A binder at this site on a restriction endonuclease from Sphingomonas aracearum faced a mixed chemical problem: the surface combined aliphatic side chains with polar and charged groups, spread across helices, loops and a short stretch of strand. Covering such a surface means paying for the water stripped from its polar atoms.

Target sequence: MPSIKNHLSASFHTQEGRCLYCDQPMWLADPTAFAARWGLSRRQAARHQATAEHLRPKSDGGRDVAANIAAACSYCNHHRHPRGRATPALSPAKYRAHVQRRRARKGWHGFWPLVDVAGGGTPPRPSSVVQL

Starting nanobody: QVQLQESGGGLVQAGGSLRLSCAASGSGFEYNRVGWYRQAPGKQREFVAISIAGITKSAGSVKGRFTISRDNAKNTVYLQMNSLEPEDTAVYYCNVLTEDGQYWGQGTQVTVSA

Predicted complex (target, then binder):
């Protein structure tokens, strides 16, 4: 969908290529370059795919508009919207706090291209090059 | 329509603090994305801080010194700026993204003297 892809891309840019929830880098278009840059397998890199995160889920009346579409990695997005639930249990802010607590215990997706960037240094620039 | 009014800018010595405010008119504020951007003379407008659904992020250059917050009941977003440096001198712009579009304030000047 062109509008969703545009909103995802805009949010990705605004978020400096970092996941809304886990703060780790993401990729939009080039998983191979991303994997090489961070020393990840393609399977690990797939978890870092930037995906359209509906802050208010579509099942709860959320619209495909720029204000409602943030960028989250595929792992965080999937786990906020588990199968069999119409609405996530946690608001975006509470879900982020949950993700950060799990990361602190090394229990989330277990990947960490950036060790700690919440209030830390400058993130790497996200890849904007399509290599396909 | 959303109208934005920034305030709180001014002249401050290095090491000082300022709190910028941006009052938004209109309804539906709670789902709006709110943020601060700045433009120094001769430079491009750059990201400072954003609040997305209550999740806040700030640029690396202001990390630990600037904090965005918002008060949905007052339709107001804030930027607390601490430990100011001359390099922070710029016009600061409030930005609000609504379901209907993106809106900018006129900007407020912040000048940090050595």
């Amino acid at each position: 969908m062109p509008s969703i892809k545009n909103h995802l891309s805009a949010s990705f840019h605004t978020q400096e290529g970092r996941c809304l929830y886990c703060d780790q880098p993401m990729w939009l278009a080039d998983p191979t370059a991303f994997a090489a840059r961070w020393g990840l397998s393609r399977r690990q890199a797939a978890r870092h795919q930037a995906t359209a995160e509906h802050l208010r889920p579509k099942s709860d009346g959320g619209r495909d508009v720029a204000a409602n579409i943030a960028a989250a990695c595929s792992y965080c997005n999937h786990h906020r919207h588990p199968r069999g639930r119409a609405t996530p249990a946690l608001s975006p802010a509470k879900y982020r706090a949950h993700v950060q607590r799990r990361r602190a215990r090394k229990g989330w997706h277990g990947f960490w291209p950036l060790v700690d960037v919440a209030g830390g240094g400058t993130p790497p620039r996200p890849s904007s090059v399509v290599q396909l | 329509q959303v109208q934005l009014q920034e305030s709180g800018g001014g002249l401050v010595q290095a090491g000082g603090s300022l709190r910028l405010s941006c009052a938004a008119s209109g309804s539906g504020f709670e789902y709006n994305r709110v943020g601060w951007y700045r433009q120094a003379p001769g430079k491009q407008r750059e990201f400072v801080a954003i609040s997305i659904a209550g999740i806040t992020k700030s640029a690396g250059s202001v990390k630990g010194r600037f904090t965005i917050s918002r008060d949905n009941a007052k339709n107001t977003v804030y930027l607390q700026m601490n430990s100011l440096e001359p390099e922070d001198t710029a016009v600061y712009y409030c930005n609000v993204l609504t379901e209907d579009g993106q809106y900018w304030g006129q900007g407020t000047q912040v000048t940090v003297s050595a």

Residues were numbered sequentially along each chain, not by an antibody scheme. All structures and changes in binding were computed, and none was measured experimentally. Each trial mutated the working design, the best one up to that point.

## Trial 1: R33L

R33L replaced a CDR1 arginine that hydrogen-bonded to target Ser11 and the backbone of Ala66, Ala67 and Ile69. The variant's predicted affinity, set against the working design, came out far behind. No reliable binding mode emerged, probably because a leucine side chain cannot donate hydrogen bonds.

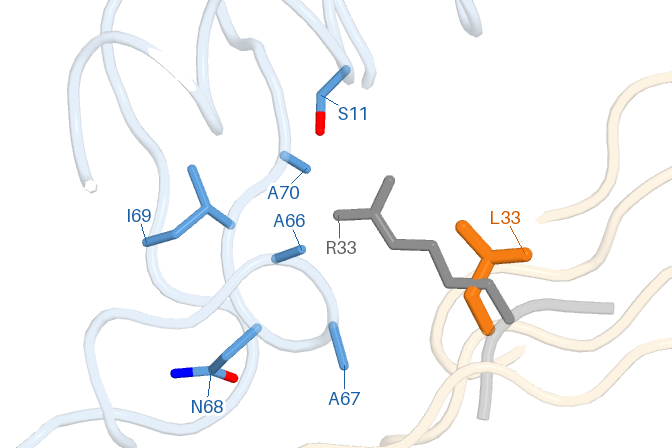
R33L is shown with the old side chain in gray, the new one in orange, and target residues including Ser11, Ala66, Ala67 and Ile69 in blue. Here and below, any dashes link polar atoms that lie close in one sampled model; the text counts only contacts that most of the models share.

## Trial 2: I52T and E99I

I52T altered a CDR2 residue lying against target Gln15 and Leu20, while E99I replaced a CDR3 glutamate that paired with target Arg63 and touched Val65. Together they pushed predicted binding sharply downward. The nanobody could not be placed with confidence, and lost nonpolar contact, the lost salt bridge or both may have been responsible.

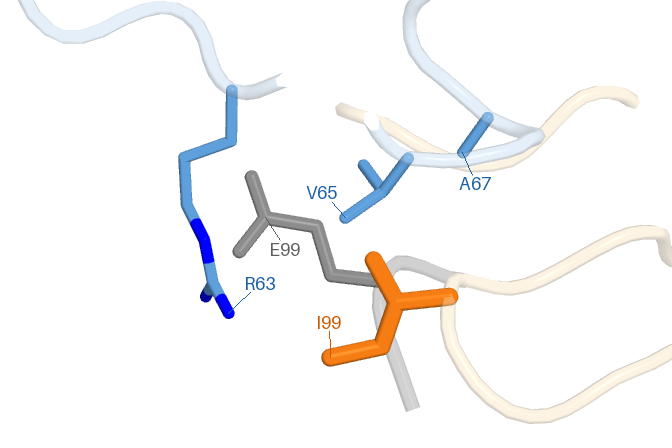
E99I is shown with target Arg63, Val65 and Ala67.

## Trial 3: I52D

I52D changed only the isoleucine beside target Gln15 and Leu20. The variant was predicted to bind far more weakly than the working design. Its position was uncertain, plausibly because burying a carboxylate against leucine is costly.

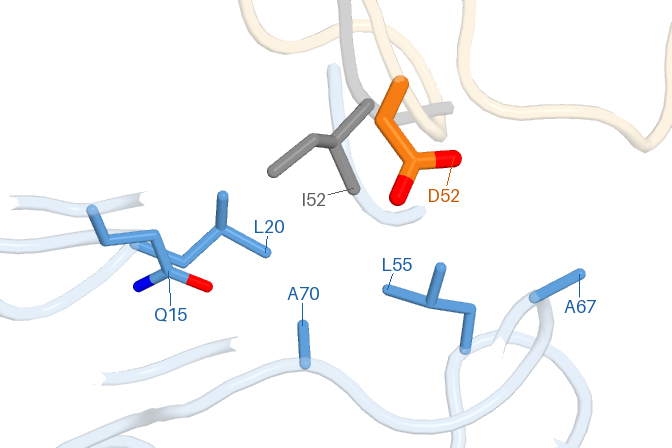
I52D is laid onto the earlier design's pose, near target Gln15, Leu20 and Leu55.

## Trial 4: G54Y and L97Y

G54Y replaced a CDR2 glycine that grazed target Ala93, and L97Y a CDR3 leucine resting on target Ala66 and Ala67. In the model, this binder greatly underperformed the working design. It had no dependable pose. Either tyrosine may have been too bulky, but their effects were not separated.

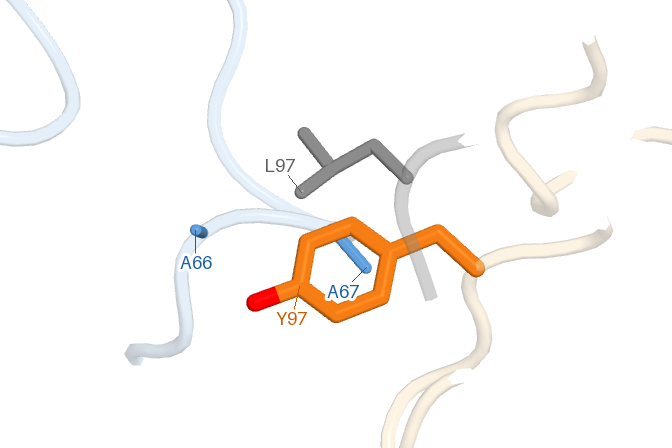
L97Y is shown with target Ala66 and Ala67.

## Trial 5: R33I and I52N

R33I and I52N changed the arginine bonded to target Ser11 and nearby backbone, and the isoleucine against target Gln15 and Leu20. The pair was predicted to impair binding severely. No trustworthy complex resulted, consistent with losing hydrogen-bond donors at one position and nonpolar surface at the other.

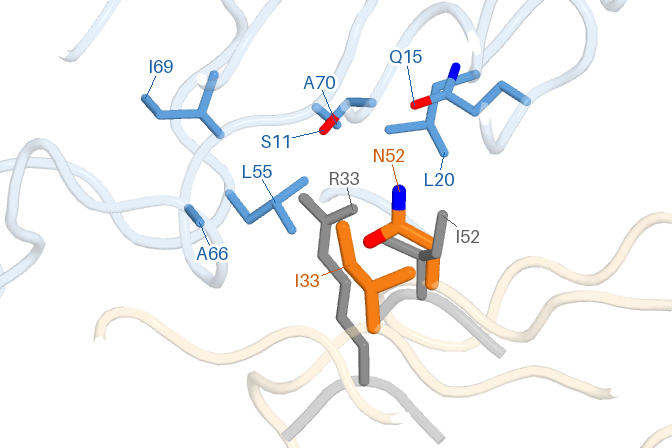
R33I and I52N are shown with target residues including Ser11, Gln15, Leu20 and Ile69.

## Trial 6: I52P

I52P substituted proline for the isoleucine contacting target Gln15 and Leu20. With the working design as the baseline, it lowered computed affinity. In a shifted pose, proline met target Leu20, Pro92 and Ala93, and its backbone hydrogen-bonded to Arg96. CDR1 gained contacts, but binder Ala53 left target Leu55 and Pro92, and binder Ile55 left Leu20. The rigid ring probably preserved nonpolar contact while disturbing the fit of CDR2.

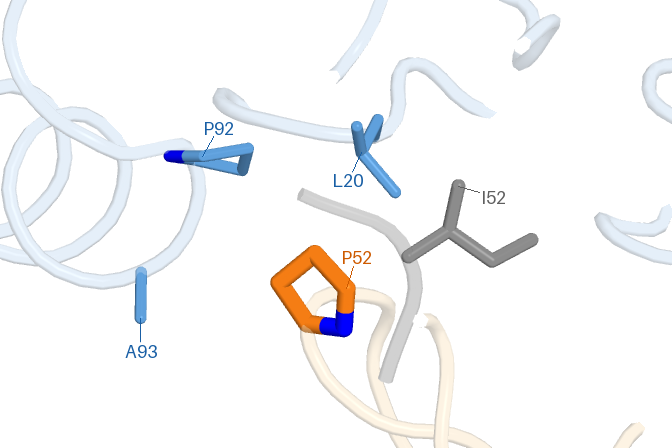
I52P is shown with target Leu20, Pro92 and Ala93, with the old binder laid onto the new pose.

## Trial 7: I55E

I55E replaced a CDR2 isoleucine touching target Leu20, Tyr21, Pro92, Ala93 and Arg96. Its modelled affinity came out behind that of the working design. The pose moved, and the glutamate gave up those contacts and lay near target Asp23. Repulsion between the carboxylates and lost packing probably outweighed contacts gained elsewhere.

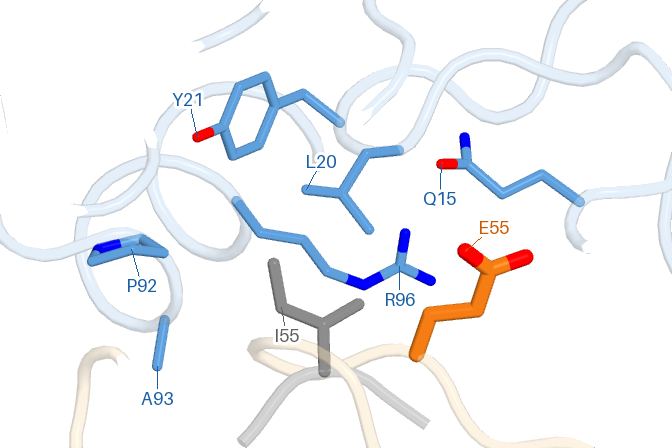
I55E is shown with target residues including Leu20, Tyr21, Pro92 and Arg96.

## Trial 8: I55K

I55K replaced the same isoleucine, in the target patch around Leu20 and Arg96. It pushed predicted binding upward, and the variant became the working design. Lysine formed a salt bridge with target Asp23 and kept contact with Leu20 and Arg96, despite the latter's like charge. The pose shifted, bringing binder Tyr31 onto target Pro92 and binder Ala53 onto Leu20. Those gains had also accompanied I55E, so pairing with Asp23 while retaining packing was the likelier explanation.

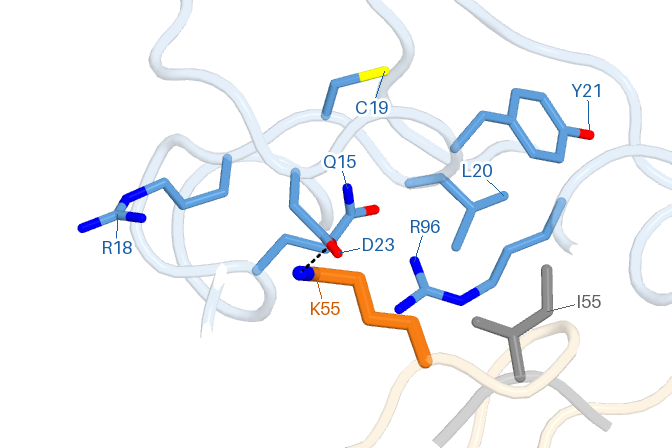
I55K is shown with target residues including Leu20, Asp23 and Arg96.

## Trial 9: T98V

T98V exchanged a hydroxyl for a methyl group in a CDR3 residue that only brushed target Ala67. The variant was expected to bind much more weakly than the working design. Valine made the same marginal contact, which did not explain the drop. The effect may have been indirect: binder Asp100 lost its salt bridge to target Arg63, and binder Lys57 lost interactions with target Thr14 and Glu16.

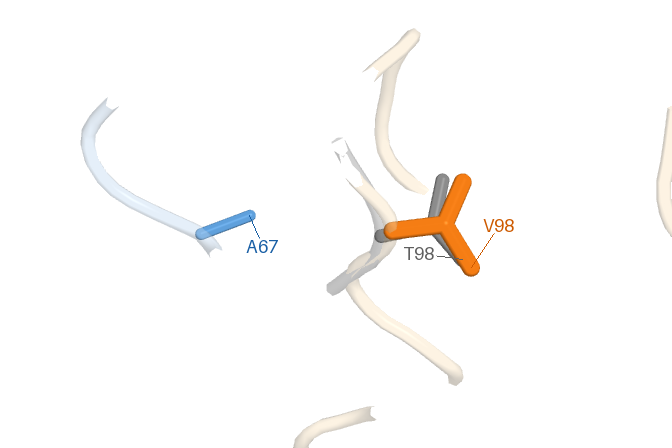
T98V is shown with target Ala67.

## Trial 10: A53M and E99P

A53M enlarged an alanine set against target Leu20 and Pro92. E99P replaced a glutamate that now held target Arg63 through a salt bridge and backbone hydrogen bonds, and touched Val65 and Asn68. This binder fell far short of the working design in predicted binding. No convincing pose was found. Methionine may have crowded its site, or proline, lacking both charge and an amide hydrogen, may have released Arg63.

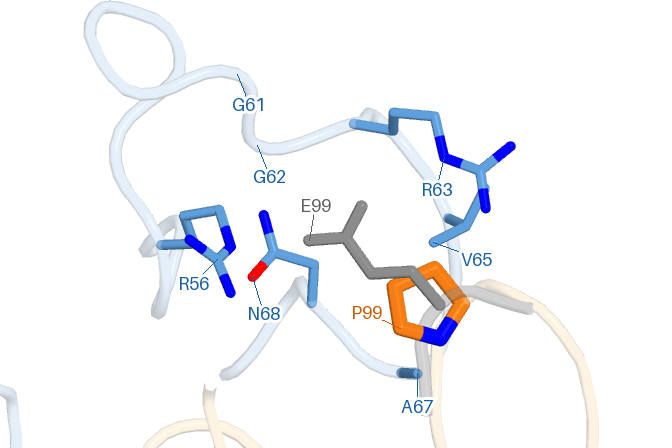
E99P is laid onto the earlier design's pose, near target Arg63, Val65 and Asn68.

## Trial 11: E99L

E99L changed only the glutamate engaging target Arg63, Val65 and Asn68. It was predicted to impair binding greatly. The complex was poorly defined, suggesting that nonpolar bulk could not replace the carboxylate's polar interactions.

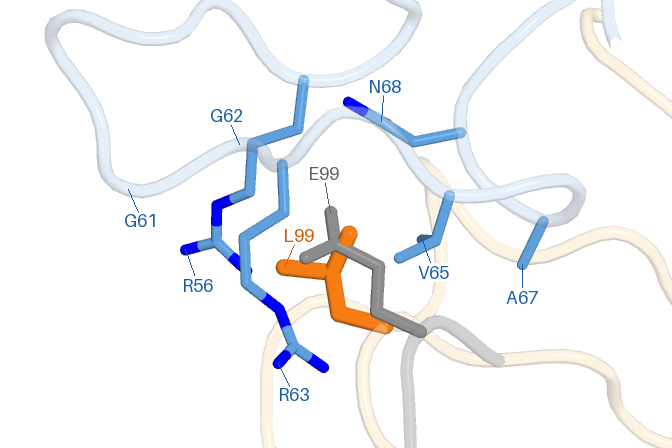
E99L is shown with target residues including Arg63, Val65 and Asn68.

## Trial 12: Y31Q

Y31Q replaced a CDR1 tyrosine lying against target Leu55, Arg56 and Pro92. Relative to the working design, it lowered computed affinity steeply. The binder had no reliable placement, perhaps because glutamine lacked the ring's broad packing surface.

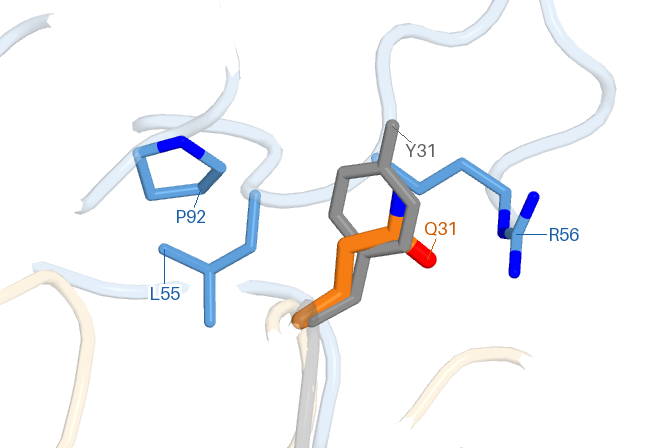
Y31Q is laid onto the earlier design's pose, near target Leu55, Arg56 and Pro92.

## Trial 13: R33K and S58D

R33K replaced the arginine bonded to target Ser11 and the backbone of Ala66, Ala67 and Ile69, while S58D changed a CDR2 serine without persistent target contact. Predicted affinity came out ahead of the working design, and both mutations were carried forward. Lysine hydrogen-bonded to the backbone of target Ala66 and Ile69 and lay against Leu55 and Ala67. Binder Asp58 made no lasting contact, and binder Lys57 lost its bond to the target Thr14 backbone. Lysine plausibly combined hydrogen bonding with better packing, although neither mutation was tested alone.

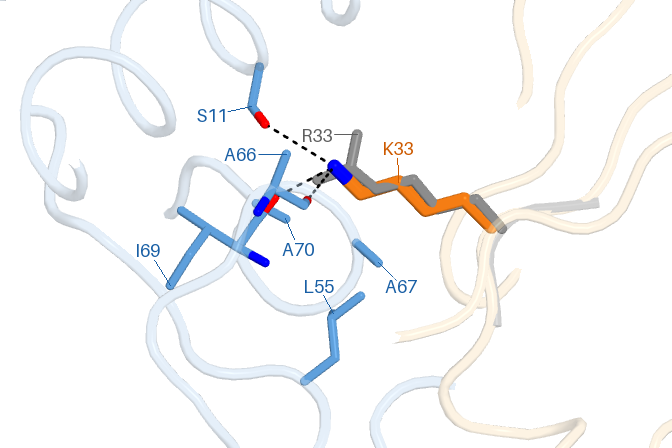
R33K is shown with target residues including Leu55, Ala66, Ala67 and Ile69.

## Trial 14: L97Q

L97Q replaced the leucine resting on target Ala67. It left predicted binding essentially unmoved, and the working design stayed as it was. Glutamine only skimmed Ala67, while binder Lys57 regained its bond to the target Thr14 backbone. The leucine contact was apparently dispensable or compensated.

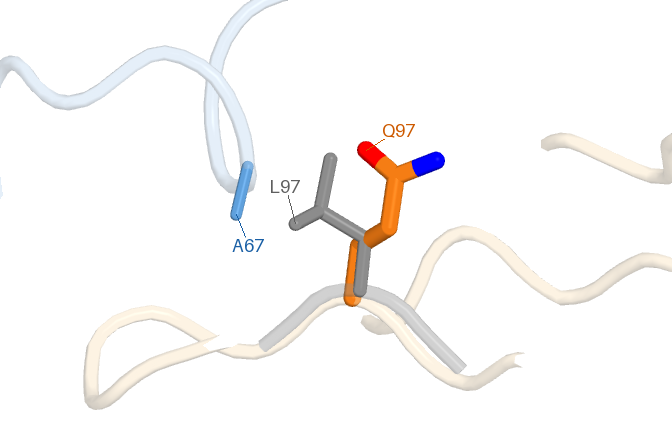
L97Q is shown with target Ala67.

## Trial 15: K57M and L97Q

K57M replaced a CDR2 lysine in marginal contact with target His13, Thr14 and Glu16, and L97Q again replaced the leucine on target Ala67. The variant was predicted to bind more tightly than the working design, and both mutations were kept. Methionine settled against target Gln15, while glutamine grazed Ala67. Binder Glu99 gained a hydrogen bond to target Asn68 and lost its salt bridge to Arg63. Because L97Q alone had been neutral, the gain probably came from methionine's packing, though cooperation was not excluded.

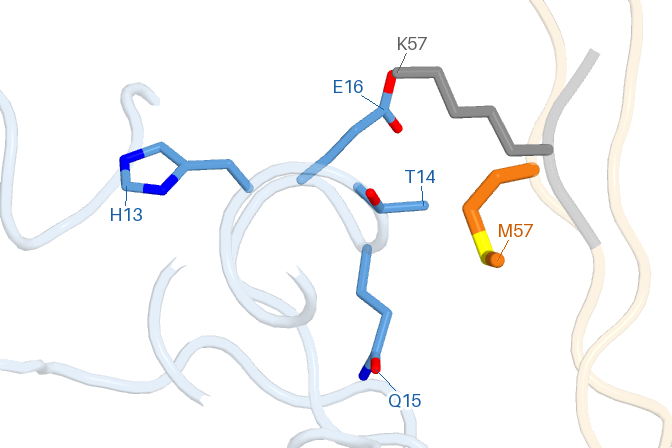
K57M is shown with target His13, Thr14, Gln15 and Glu16.

## Final design and site preferences

The best design carried R33K, I55K, K57M, S58D and L97Q. Its interface was modelled with confidence, and its predicted binding far exceeded that of the starting nanobody.

Final sequence: QVQLQESGGGLVQAGGSLRLSCAASGSGFEYNKVGWYRQAPGKQREFVAISIAGKTMDAGSVKGRFTISRDNAKNTVYLQMNSLEPEDTAVYYCNVQTEDGQYWGQGTQVTVSA

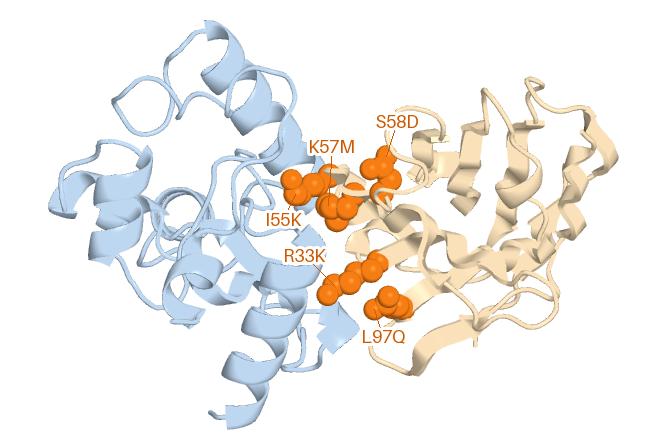
The final complex is shown with the target in pale blue, the binder in pale orange, and side chains differing from the start as orange spheres.

The predictions favored a nonpolar center flanked by matched polar groups. Binder Tyr31, Ile52 and Ala53 covered target Leu20, Leu55 and Pro92 with aromatic and aliphatic surface. Position 33 suited a cationic donor to the target backbone at Ala66 and Ile69, position 55 a lysine reaching target Asp23, and position 57 apparently a methionine against target Gln15. In CDR3, acidic Glu99 and Asp100 engaged target Arg63, while framework Lys63 paired with target Glu16.

The predictions disfavored aliphatic residues at binder positions 33 and 99, polar residues or proline at 52, an acid at 55, and glutamine in place of the ring at 31. Added bulk at 53, 54 or 97 remained suspect, having been tested only in pairs. They also favored keeping Thr98, even though it made little direct contact with the target.